# Side-chain swaps in a minibinder against an Artemisia annua bZIP protein

The starting design is a three-helix, 63-residue minibinder modelled against a basic-leucine zipper domain-containing protein from Artemisia annua. All structures are computed, and every change in binding is a model's prediction, not a measurement.

Target sequence: MGSSSGTTTSSSVQLVDERKMKRMVSNRESARRSRMRKQKHIFDLLTQVSMLRNENNRLVADISITMQHYGKVEAENSVLRARVVELGHRLESLNQIIAIMKQSVLADEPYGAEFIDEFMDNSLIVLG

Starting design: MDEEDVEKVKSIMRKGIRRSKDPGKMAKIFDLVIETLYNVQQESDEGERKRIIREFEEKIKKV

Below, residues numbered up to 63 are the binder's, and higher numbers are the target's. The binder's first helix lies against the target's Phe115, Phe119 and Asn122, and the following loop hydrogen-bonds to Glu109. Its second helix covers Ile97, Met101 and Val105, while its third runs from Glu86 to Ser104. Each variant is compared with the working design, the best so far.

## 1. Phe30→Met

Phe30, in the second helix, rests against the target's Met101 and Phe115. The variant scores below the working design. Methionine keeps Met101 and reaches Ile98 and Phe119 but loses Phe115, suggesting that a flexible chain fills this hydrophobic site less well than a ring.

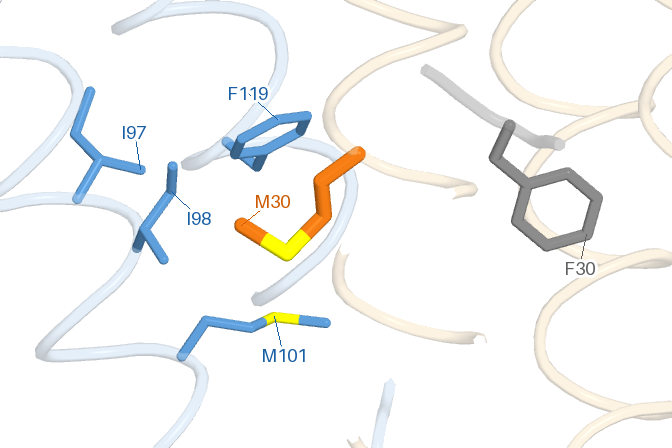
Phe30→Met near Ile98, Met101 and Phe119, with the old binder laid onto the new pose (old side chain gray, new orange, target residues blue). Here and below, any dashes link polar atoms that lie close in one sampled model; only those that persist from model to model count as bonds in the text.

## 2. Ile29→Asp

Ile29, also in the second helix, contacts the target's Val105. The swap is predicted to be strongly deleterious. No reliable pose emerges, probably because a carboxylate is costly to bury against valine.

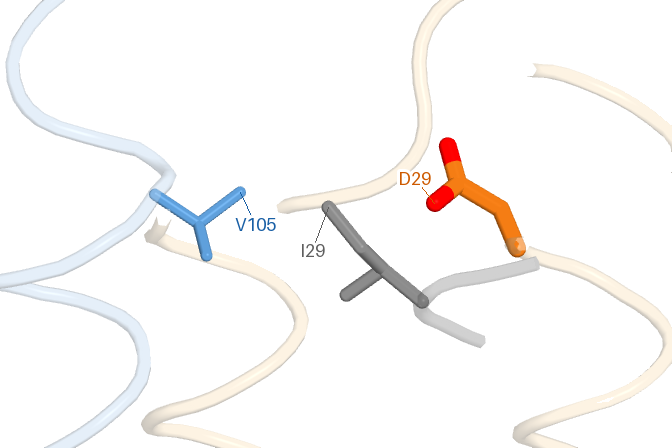
Ile29→Asp near Val105, overlaid on the earlier design's pose.

## 3. Phe30→Arg

Arginine replaces the ring that touches Met101 and Phe115. Predicted affinity is much lower. The model cannot place this binder with confidence, consistent with a charge being unwelcome among nonpolar side chains.

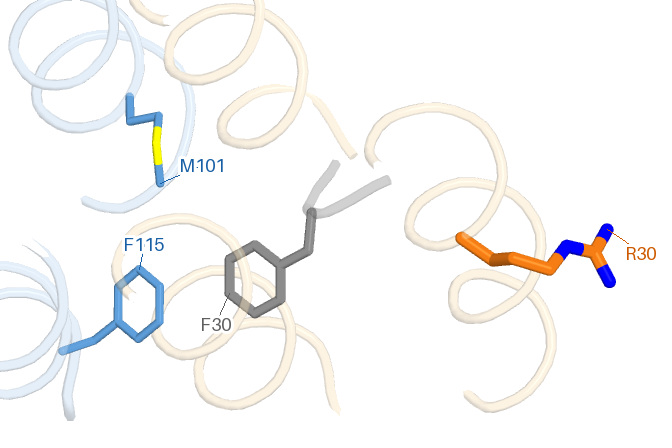
Phe30→Arg near Met101 and Phe115, overlaid on the earlier design's pose.

## 4. Phe30→Gly

This swap removes the side chain facing Met101 and Phe115. It comes out far behind in the prediction. The binding mode is again uncertain; glycine probably leaves a cavity and may loosen the helix.

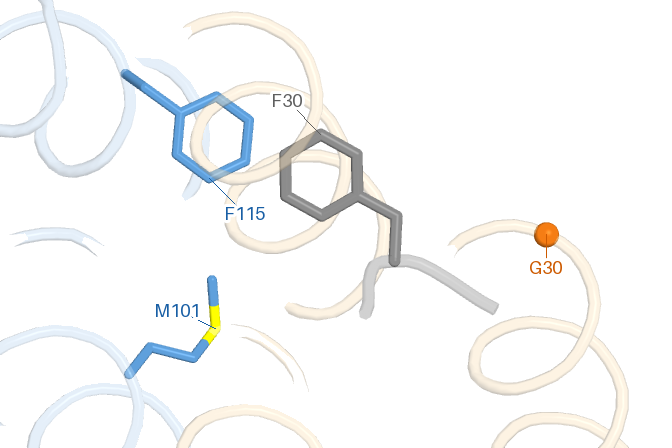
Phe30→Gly near Met101 and Phe115, overlaid on the earlier design's pose.

## 5. Ile12→Asp

Ile12, in the first helix, lies against the target's Phe115, Glu118 and Asn122. Predicted affinity is lower with aspartate. It hydrogen-bonds to Asn122, but this apparently cannot repay the lost nonpolar contact, and Glu118 may repel it.

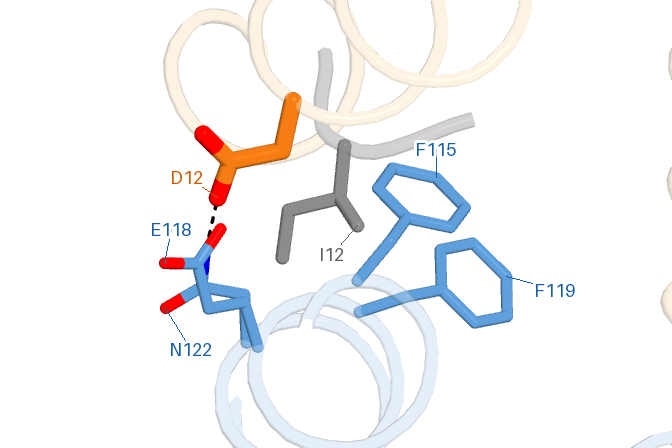
Ile12→Asp with Phe115, Glu118, Phe119 and Asn122.

## 6. Lys21→Ile

Lys21, in the first loop, hydrogen-bonds through its backbone to the target's Glu109. The variant scores far below the working design, and no dependable pose is found. Isoleucine retains the backbone groups, so the cause may be altered loop geometry or loss of positive charge near acidic Asp108 and Glu109.

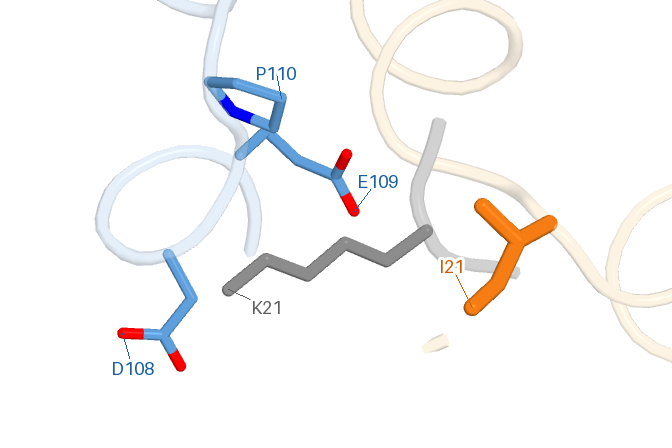
Lys21→Ile near Asp108, Glu109 and Pro110, overlaid on the earlier design's pose.

## 7. Glu46→Arg

Glu46, in the third helix, only grazes the target's His89. Reversing its charge is predicted to be highly deleterious. The model settles on no convincing complex, which so marginal a contact does not explain.

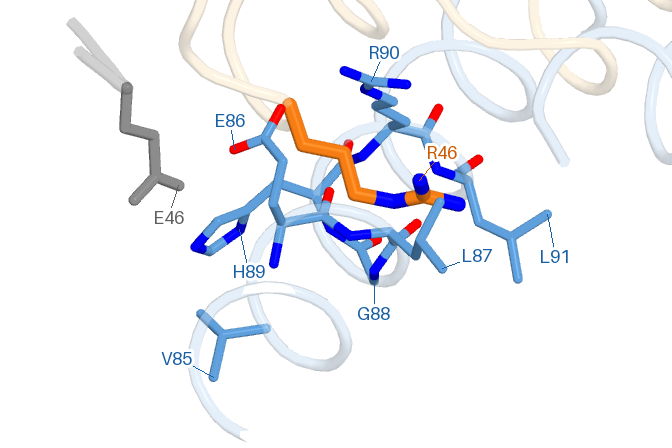
Glu46→Arg near Glu86, His89 and Arg90, overlaid on the earlier design's pose.

## 8. Glu57→Lys

Glu57, further along the third helix, leans on the target's Ile100. The variant comes out ahead in the prediction and becomes the working design. Lysine keeps that contact, and the binder's Ile60 now joins it, while Asp5 loses Ile125. Lysine's longer hydrocarbon stem may cover Ile100 better, though the contacts offer no firm explanation.

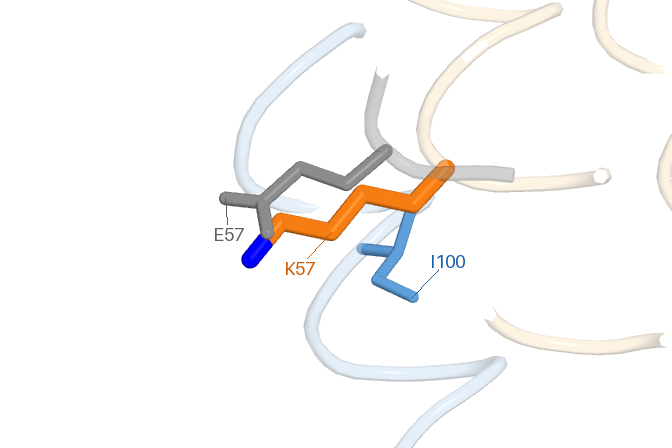
Glu57→Lys beside Ile100.

## 9. Lys21→Pro

Proline replaces the loop residue whose backbone bonds to Glu109. Predicted affinity is far lower, and the placement is unreliable. Proline lacks an amide hydrogen, but isoleucine also fares badly here, so loop shape or the missing charge is a likelier shared cause.

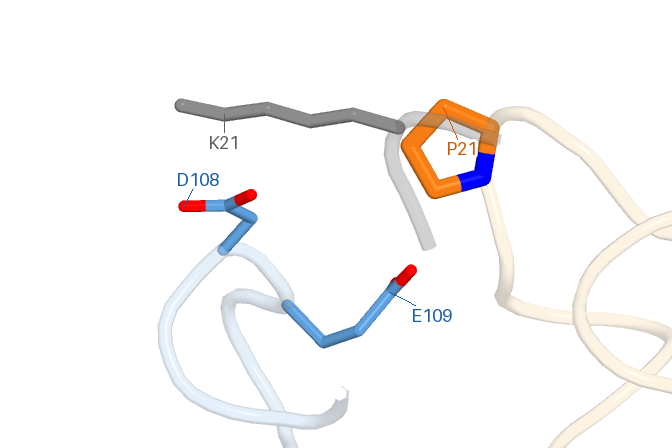
Lys21→Pro with Asp108 and Glu109.

## 10. Glu43→Gln

In the working design, Glu43 of the second loop makes a backbone hydrogen bond to the target's Arg90. The variant falls far behind in the prediction. Glutamine holds no lasting target contact, and distant pairings such as Ile29 with Val105 also vanish. The negative charge may help hold the loop near Arg90.

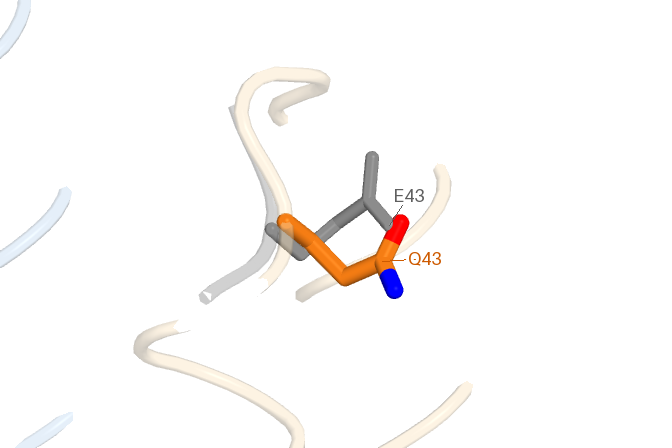
Glu43→Gln, with the old binder laid onto the new pose and no target residue near enough to draw.

## 11. Leu37→Phe

Leu37, in the second helix, nestles among the target's Ile97, Met120 and Leu127. Phenylalanine scores far below it. The ring gains Leu94 and Ile98 but loses Met120, while the binder's Tyr38 parts from Leu127 and Glu43 from Arg90. The extra bulk probably shifts the helix.

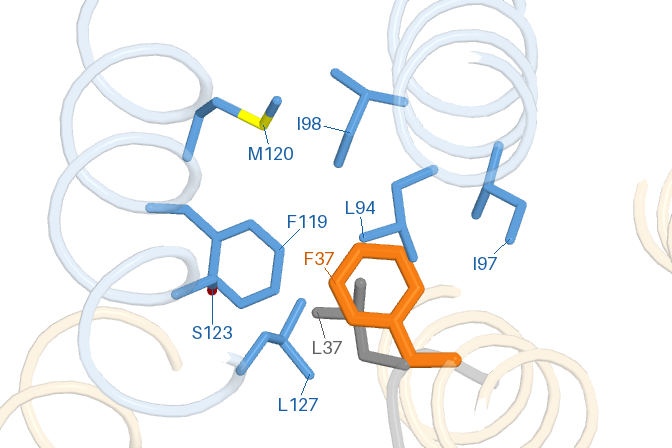
Leu37→Phe among Leu94, Ile97, Ile98, Met120 and Leu127.

## 12. Lys15→Arg

Lys15, in the first helix, has no persistent contact with the target. The swap is predicted to be beneficial and joins Lys57 in the working design. Arginine forms a salt bridge with Glu118, the binder's Gly16 and Met26 engage Tyr111, and Asp5 regains Ile125, although contacts of Ile29 with Met101 and Ile60 with Ile100 lapse. The longer reach and broad guanidinium group probably secure a pairing that lysine cannot sustain.

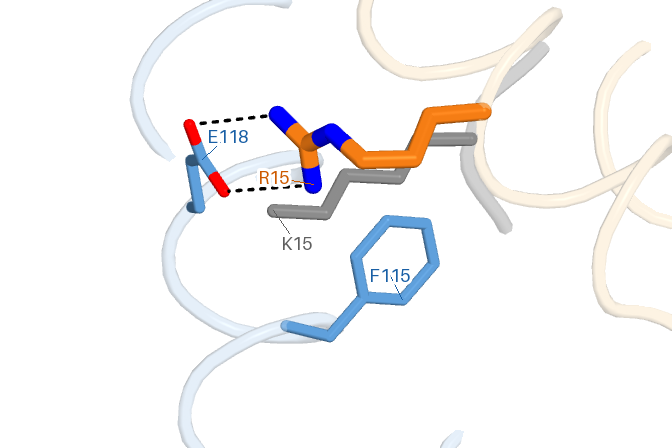
Lys15→Arg with Phe115 and Glu118.

## 13. Lys8→Glu

Lys8, also in the first helix, touches the target's Asn122. The variant scores below the working design. Glutamate sits near Glu118, and the binder's contacts from Ile12 to Phe115 and from Gly16 and Met26 to Tyr111 disappear. Repulsion between the two acids plausibly nudges the helix.

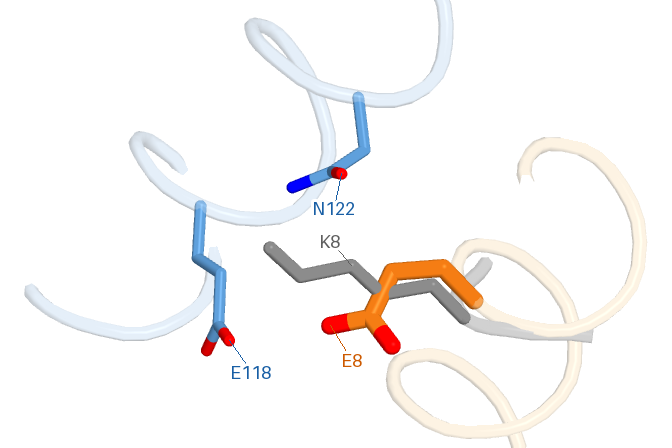
Lys8→Glu with Glu118 and Asn122.

## 14. Phe56→Trp

Phe56, in the third helix, covers the target's Ile97 and Ile100. Predicted affinity is much lower with tryptophan. It retains both partners and adds Met101, but the binder's Thr36 loses Ile97 and Met26 loses Val105. The larger ring may displace the second helix.

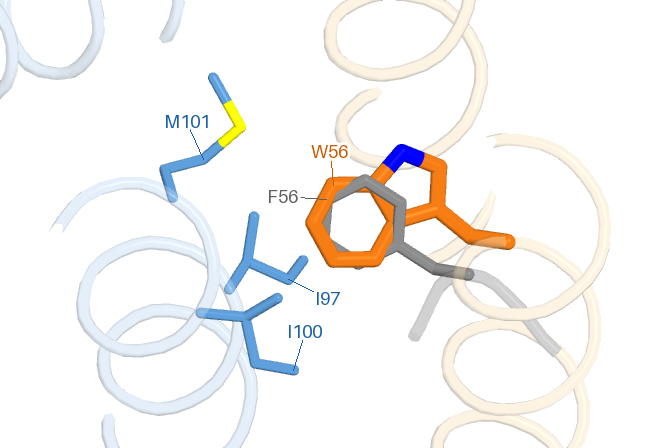
Phe56→Trp with Ile97, Ile100 and Met101.

## 15. Leu37→Trp

Tryptophan replaces the leucine touching Ile97, Met120 and Leu127. The swap is predicted to be strongly deleterious. The indole reaches Arg90 and Leu94 but gives up Met120, and the binder's Gly16 and Met26 lose Tyr111. As with phenylalanine, the site seems too tight for a ring.

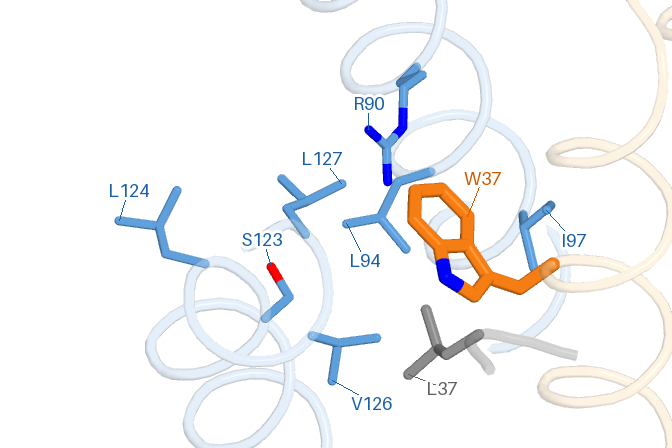
Leu37→Trp among Arg90, Leu94, Ile97 and Leu127.

## 16. Phe30→Tyr

In the working design, Phe30 meets the target's Met101, Phe115 and Phe119. Adding a hydroxyl leaves the variant far behind in the prediction. Tyrosine keeps only Phe115, suggesting that this nonpolar pocket has neither room nor a partner for the polar group.

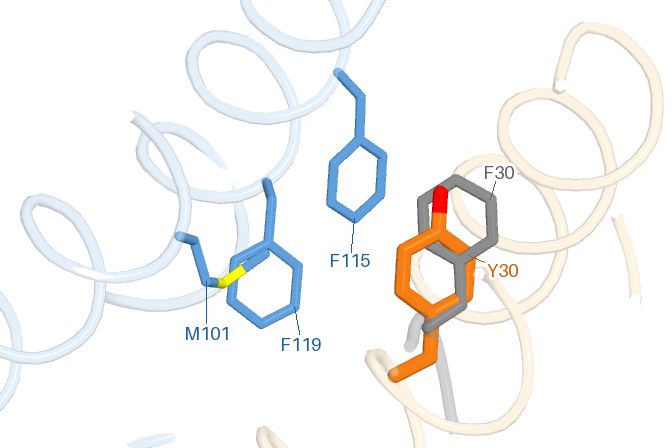
Phe30→Tyr with Met101, Phe115 and Phe119.

## 17. Tyr38→Phe

Tyr38, in the second helix, rests on the target's Leu127. The swap is predicted to be neutral and is not carried forward. Phenylalanine keeps the same contact, so the hydroxyl appears dispensable.

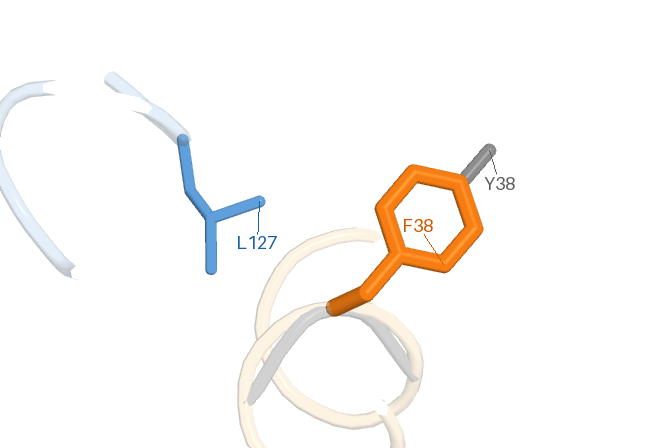
Tyr38→Phe beside Leu127.

## The best design and what the target favors

The best design carries Lys15→Arg + Glu57→Lys. It scores far above the starting design, with a confidently predicted interface.

Final design: MDEEDVEKVKSIMRRGIRRSKDPGKMAKIFDLVIETLYNVQQESDEGERKRIIREFKEKIKKV

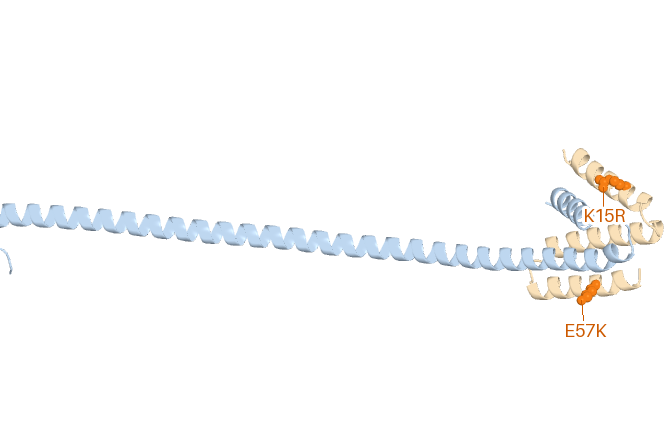
The whole final complex, with the target pale blue, the binder pale orange and side chains that differ from the start as orange spheres.

The predictions favor a closely fitted hydrophobic core. The binder's Phe30 meets the target's Met101, Phe115 and Phe119, Leu37 meets Ile97, Met120 and Leu127, and Phe56 covers Ile97 and Ile100. Larger rings at 37 and 56 fare badly despite reaching new residues, and no tested replacement matches phenylalanine at 30. Nonpolar side chains are preferred over aspartate at 12 and 29, whereas 38 accepts tyrosine or phenylalanine.

Around this core, the predictions favor arginine at 15 to pair with the target's Glu118, no acid at nearby position 8, and lysine over glutamate at 57. Positive charge is not favored everywhere, since arginine at 46 is heavily penalized. Loop residues Lys21 and Glu43 are best retained, even though their hydrogen bonds to the target run through the backbone.